User: The target is the type II toxin-antitoxin system HicB family antitoxin from Oscillospiraceae.

Target sequence: MIYSYPGCFFQRPDGKYCVVFSDLNNLAAFGSSFDQALANAVNLLAGYIYNLIMKKERIPEPSDIQTLRPYVGDGYSRAFFQTVNVDVDEYAKYYYNSKTEATVTLPRWLEEYARREQIDISAVIQAYLTERYNKQHTVG

Starting minibinder: VNKKEYKEFVRALEDKMFEAADKLPPEDQQKFNQFFGPFFRNFPSGPPPSESFFKKFLDEFKNFFKNAGSLLGKILDELRRIFKAFLKKLRKQ

Modelled complex:
Amino acid sequence: MIYSYPGCFFQRPDGKYCVVFSDLNNLAAFGSSFDQALANAVNLLAGYIYNLIMKKERIPEPSDIQTLRPYVGDGYSRAFFQTVNVDVDEYAKYYYNSKTEATVTLPRWLEEYARREQIDISAVIQAYLTERYNKQHTVG
Amino acid sequence: VNKKEYKEFVRALEDKMFEAADKLPPEDQQKFNQFFGPFFRNFPSGPPPSESFFKKFLDEFKNFFKNAGSLLGKILDELRRIFKAFLKKLRKQ
């Protein structure tokens, strides 16, 4: 799922950057270069939205970037708006790839069948969920 | 608290934000920026916050960052010192 928010990029005279998302309670990312600040902003935005989704909280609507006006604060030489796009599902896949446990409940006869046939239930669940995820993302 | 003292405080905080961006692993950066990001929107341009604001902020800070790892903990300890020093200056005025 792609989420897009305008970020205000504040540049210091020494080339360091701060990126602020006014629509997301002034969420801010910092970097020693434009590329680092952008990368940190992408990760920060994706993680913030992912947490809202997992908590089932309201996701703020993005402002129209054409209506926004940057202002330059003390200690910064330049400010501008740029849209930051994130794929929250790809973020989760990349940063939460470590294994975790889940408990499943099966009818006794089915659990006994799987055990007798030496079927790895975890592998079956993972294969199905991975296939379903890939079908939802088949456009790319 | 005069403008110079407030600007010094804000700059010290910004220096810690850039240090965190360079040194912390992504999960720690994310938590750190989520807590401090909104804080910076309001500080550089506005009047110094009240003493009561800082007391509440320090309480939230303590609760939010329980059991931080060693590197995150070091950065947070330095930040606590910066906040406490500034709070002392607010009390004198």

Advisor: All structures and binding changes here are computed predictions, not measurements.

User: M17V with Q30N: good idea or bad idea for binding?

Advisor: Bad idea; predicted binding drops. In the starting design, M17 rests against target F30, and Q30 against target L44 and G47. Both swaps shorten a contacting side chain, but the candidate has no reliable pose to show which matters. The starting design remains the parent, the best so far.

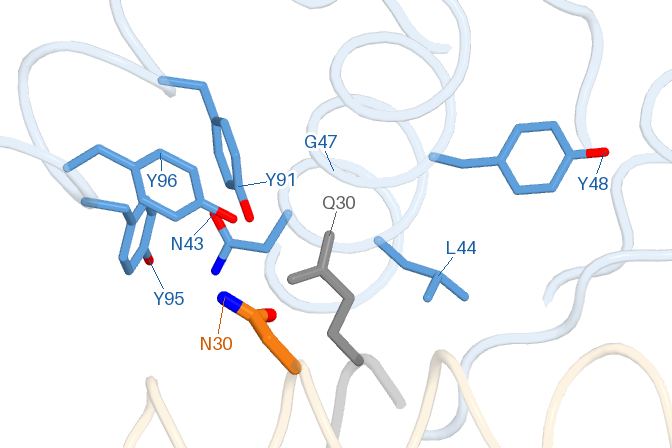
Q30N near target N43, L44, G47 and Y96, with the old side chain gray, the new one orange and target residues blue. Dashes in these pictures mark polar contacts in a single prediction; only those that persist from model to model count as bonds in the text.

User: Gain, loss or no change from E14N plus D22H?

Advisor: A predicted loss, so the parent stays. Its E14 forms a salt bridge with target R12 and a hydrogen bond with target Y76, while D22 hydrogen-bonds to target Q36. Neutral asparagine cannot keep a salt bridge, but the new pose is uncertain and either swap could be responsible.

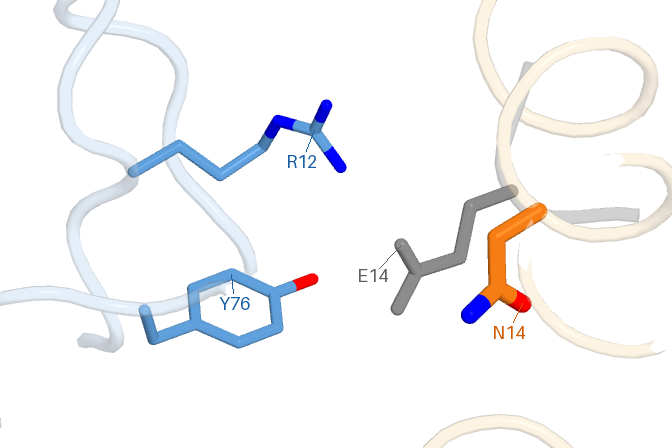
E14N, laid onto the parent's pose, beside target R12 and Y76.

User: Does E60G make this binder a better binder?

Advisor: No, it's predicted to be about the same, and the parent is kept. Position 60, in the third helix, has no lasting target contact before or after. Elsewhere, binder D15 gains a salt bridge with target R12, while the binder lets go of target Y95 and G47, with little net effect.

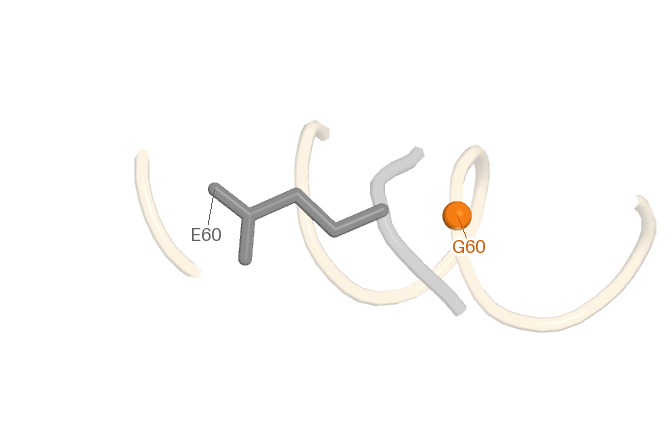
E60G, with no target residue close enough to draw.

User: Would you expect A21T with R41Y to loosen this binder's hold on the target?

Advisor: Yes, the modelled hold loosens, and both are dropped. The parent's A21 sits against target F30, and R41 against target N26. Branched threonine might crowd the first spot, or a rigid ring might suit the second poorly; without a dependable pose, these remain guesses.

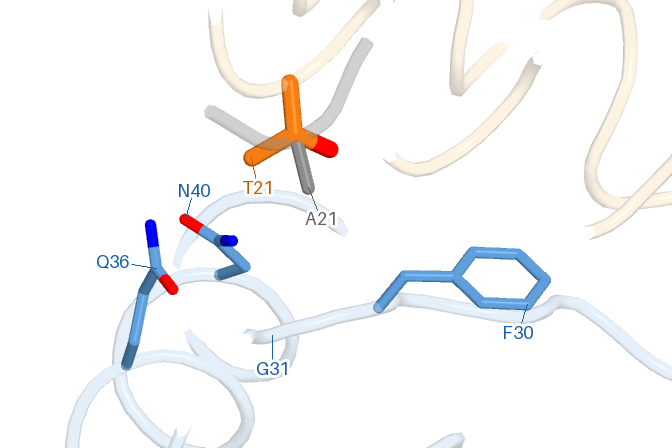
A21T among target F30, G31, Q36 and N40.

User: Are Q29L, F36L and P44R together expected to increase affinity?

Advisor: Yes, an increase is expected, and this candidate becomes the parent. All three lie in the second helix. Position 29 only grazes target N40 either way, and position 36 makes no stable target contact. P44 hardly reaches target D74, whereas R44 lies against target F10 and Y76. Arginine's long chain and flat tip suit aromatic neighbours, making it a plausible contributor, though no swap is tested alone.

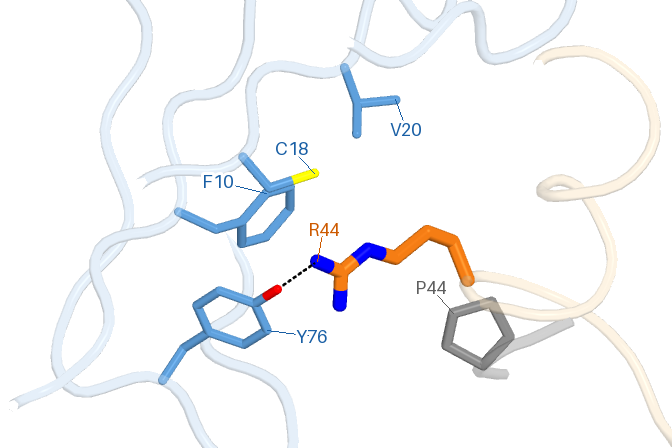
P44R near target F10, C18, V20 and Y76, with the old binder laid onto the new pose.

User: F40Y: good idea or bad idea for binding?

Advisor: Good idea; predicted affinity rises, and Y40 joins the parent. The ring still meets target F30, and the added hydroxyl hydrogen-bonds to target Y76, which probably explains the gain. Nearby, binder R44 trades its contact with target F10 for a hydrogen bond to the backbone of target D74.

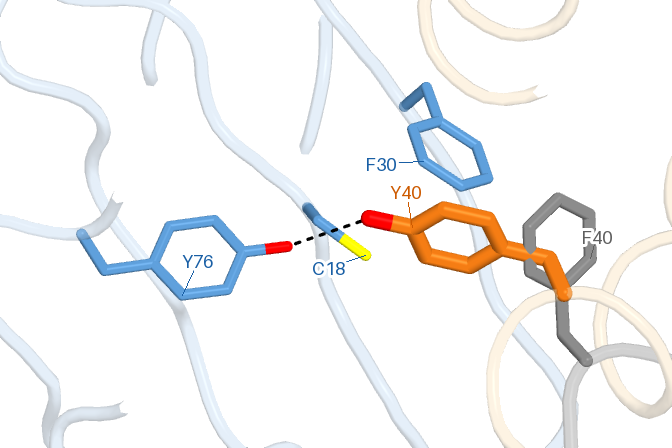
F40Y with target C18, F30 and Y76.

User: Gain, loss or no change from M17V, F18V and Q30N?

Advisor: A large predicted loss, so none is kept. In the parent, F18 nestles among target R12, K16, Y17, F30 and G31, and M17 also touches F30. Q30 hydrogen-bonds to the backbone of target N43 and L44. Two valines could leave the F30 patch underfilled, but no trustworthy pose emerges to apportion the damage.

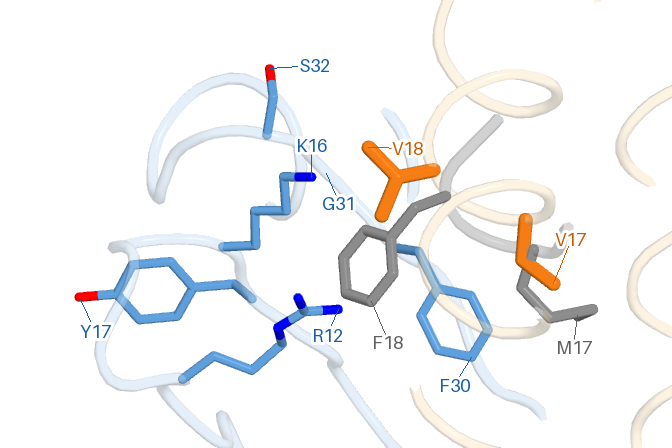
F18V and M17V near target R12, K16, Y17, F30 and G31.

User: Does F18V with R41K make this a better binder?

Advisor: No, a far worse one in the prediction, and the parent stands. The candidate gives up both the ring at 18 and the arginine that now lies along target F10, V20 and N26. Its placement is unresolved, but trimming contacts on two helices at once may be too much.

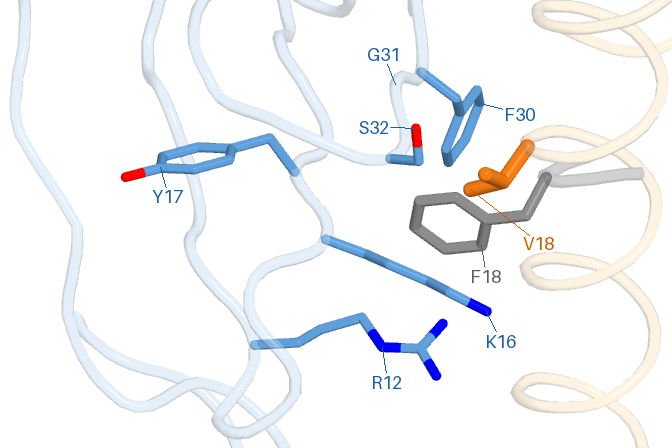
F18V beside target R12, K16, Y17, F30 and G31.

User: Would you expect E14D, L29R and P38L to loosen the hold?

Advisor: Yes, it is predicted to loosen greatly, so all are discarded. The parent's E14 pairs with target R12 and Y76, L29 brushes target N40, and P38 touches target N25. Aspartate keeps the charge with less reach, arginine adds a charge, and leucine changes the backbone's preferences. With no credible pose, the cause stays open.

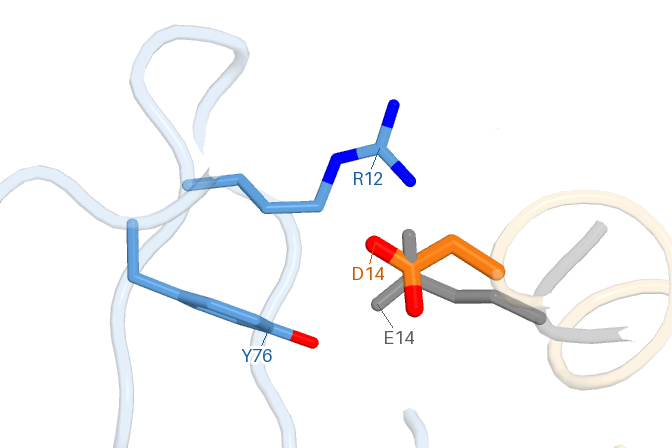
E14D next to target R12 and Y76.

User: Is F18V alone expected to increase affinity?

Advisor: No; a decrease is expected, and the parent keeps F18. Valine still touches target K16 and F30 but no longer reaches R12, Y17 or G31. Binder R44 also loses its hydrogen bond to target D74. The small branched side chain apparently cannot cover the surface that the broad ring does.

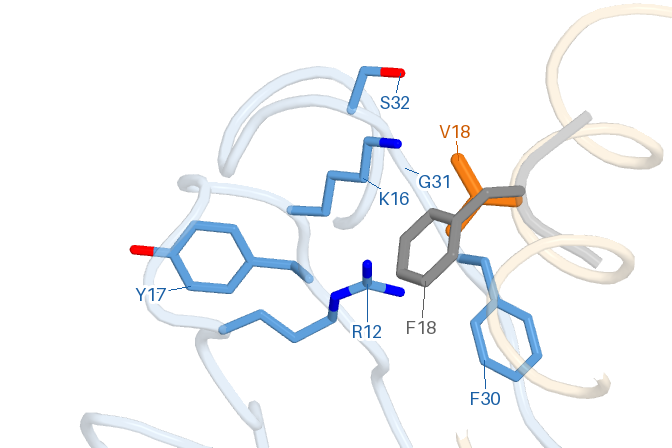
F18V on its own, with target R12, K16, Y17, F30 and G31.

User: A21S: good idea or bad idea for binding?

Advisor: Neither, really. Predicted binding holds steady, and A21 stays. Serine preserves alanine's contact with target F30 and adds a hydrogen bond to its backbone. That bond may only repay the cost of taking a hydroxyl out of water.

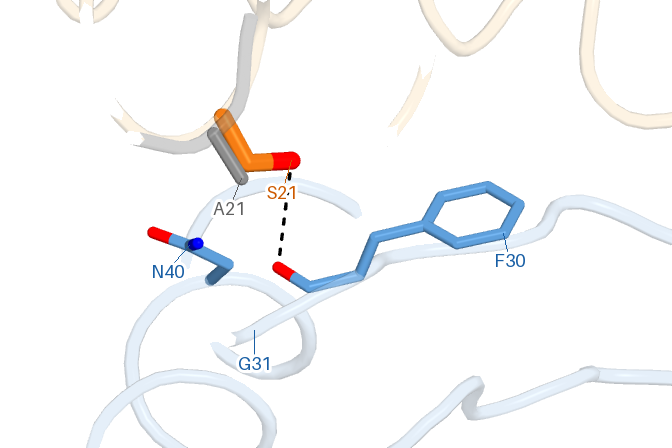
A21S by target F30, G31 and N40.

User: Gain, loss or no change from F18K?

Advisor: A large loss is predicted, leaving the parent as it is. Lysine replaces the ring lying against target F30 with a flexible chain, and probably brings positive charge close to target R12 and K16. Poor filling and repulsion could both contribute, though the pose is too uncertain to confirm either.

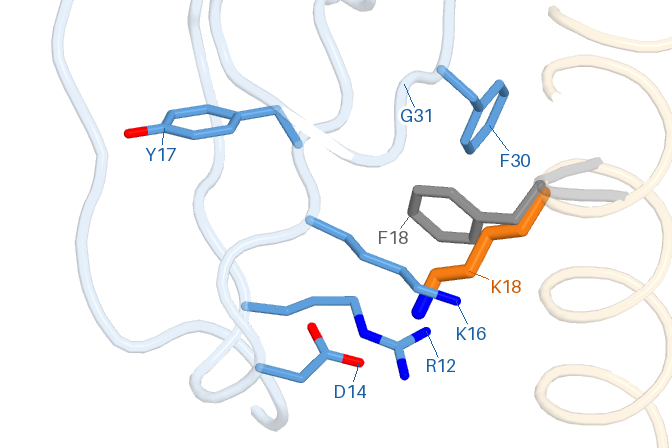
F18K, laid onto the parent's pose, near target R12, D14, K16, Y17 and F30.

User: Does F18V with F39Y make this a better binder?

Advisor: No, it's modelled as much worse and is set aside. The ring at 18 is lost again, while the parent's F39 has no persistent target contact. The drop exceeds that for F18V alone, suggesting that F39Y adds a cost here. The contacts don't explain it, and the candidate has no settled pose.

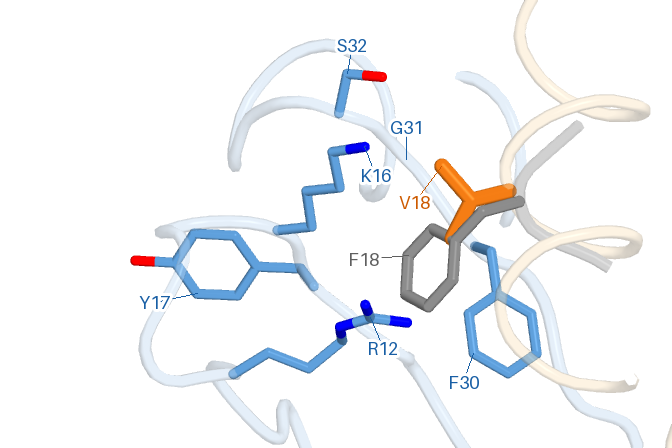
F18V facing target R12, K16, Y17, F30 and G31.

User: Would you expect R41K alone to loosen the hold?

Advisor: Yes, the predicted hold loosens, so R41 remains. Arginine touches target F10, V20 and N26, while lysine retains only N26. Both are positive, so the difference probably lies in arginine's longer reach and broad, flat end.

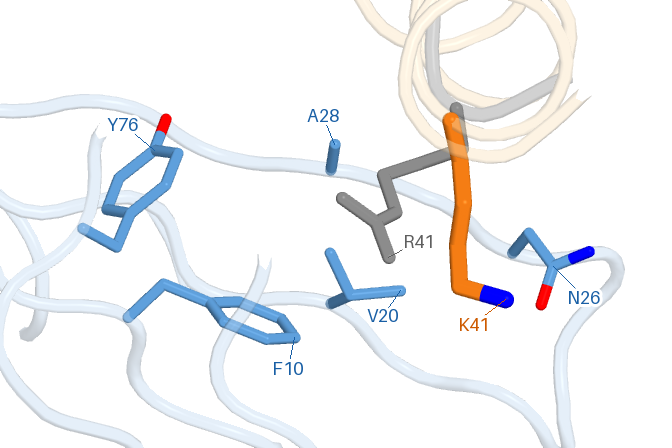
R41K with target F10, V20, N26, A28 and Y76.

User: Are Q30N and G37T together expected to increase affinity?

Advisor: Yes, a large increase is expected, and this becomes the parent. G37 scarcely meets target N26 and A28, whereas T37 sits against A28 and hydrogen-bonds to its backbone. Threonine offers both a methyl and a hydroxyl to that strand. N30 keeps the bond to target N43's backbone, leaves L44, touches G47 and hydrogen-bonds to Y96.

Binder P26, E27 and L29 also gain contacts, with target N43, Y96 and N40 respectively, so the second helix seems better seated. The gain comes despite losing the bond from binder Y40 to target Y76 and the salt bridge from binder K7 to target D74. Neither swap can take sole credit: G37T is never tried alone, and both earlier losing candidates with Q30N also carry M17V.

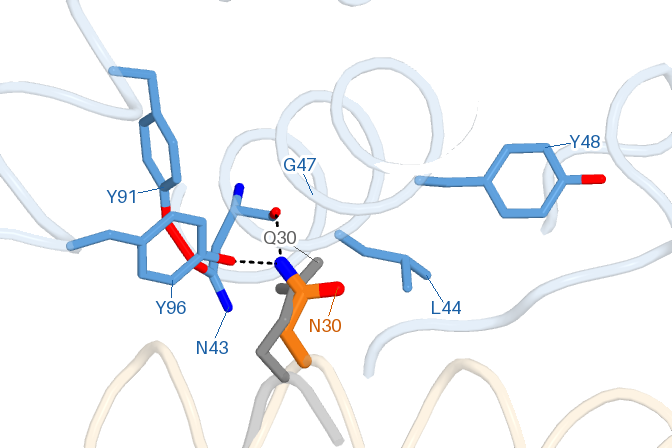
Q30N among target N43, L44, G47, Y48, Y91 and Y96.

User: R41K on this parent: good idea or bad idea for binding?

Advisor: Bad idea; predicted binding drops sharply, and the parent is retained. Here arginine spans target V20, N26 and A28, and lysine again keeps only N26. Binder P26 and Q34 also lose hydrogen bonds to the target's backbone at N43 and G47. Arginine may help hold the whole second helix in position.

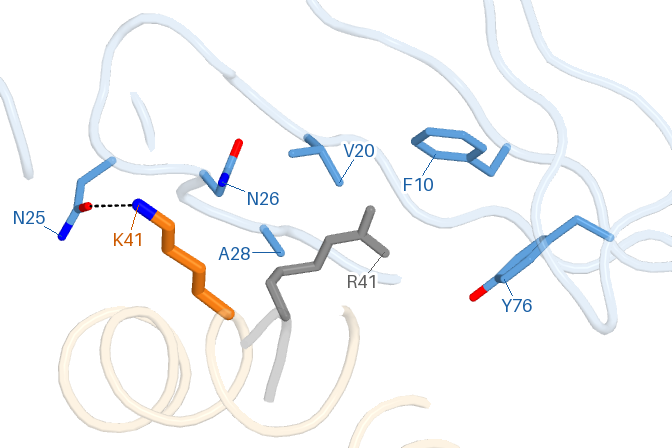
R41K with target F10, V20, N25, N26, A28 and Y76.

User: Which design comes out best overall?

Advisor: The one carrying Q29L, Q30N, F36L, G37T, F40Y and P44R, which is predicted to bind far better than the start and has a confidently modelled interface.

Final sequence: VNKKEYKEFVRALEDKMFEAADKLPPEDLNKFNQFLTPFYRNFRSGPPPSESFFKKFLDEFKNFFKNAGSLLGKILDELRRIFKAFLKKLRKQ

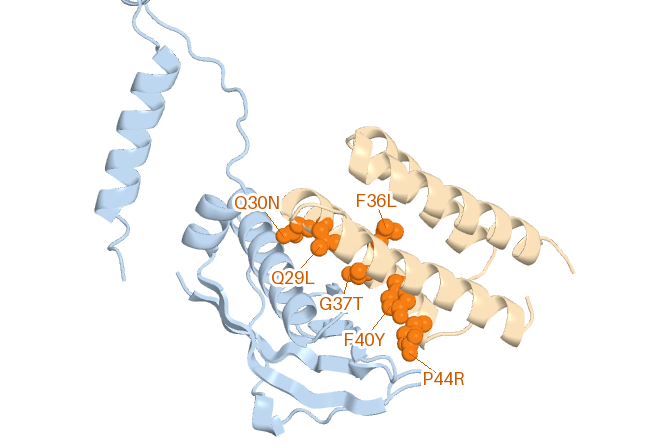
The final complex, with the target pale blue, the binder pale orange and side chains that differ from the start as orange spheres.

User: What does this target want from a binder?

Advisor: The predictions favor a binder that surrounds target F30 with M17, F18, a small residue at 21 and Y40. Single swaps support a broad ring at 18, tyrosine over phenylalanine at 40, and either alanine or serine at 21. They also support arginine at 41, stretched across target V20, N26 and A28.

Along the second helix, the predictions favor N30 together with T37, short polar side chains that hydrogen-bond to the target's backbone, and R44 against target Y76, though that swap also comes only in a group. The best design also has Q34 reaching target G47, Y48 and N51, and keeps E14 paired with target R12 and D22 with target Q36.

The clearest things to avoid are valine or lysine at 18 and lysine at 41. Changes at 14, 17, 22, 38 and 39 appear only in combinations predicted to bind worse, so they call for caution, but their individual effects are unknown.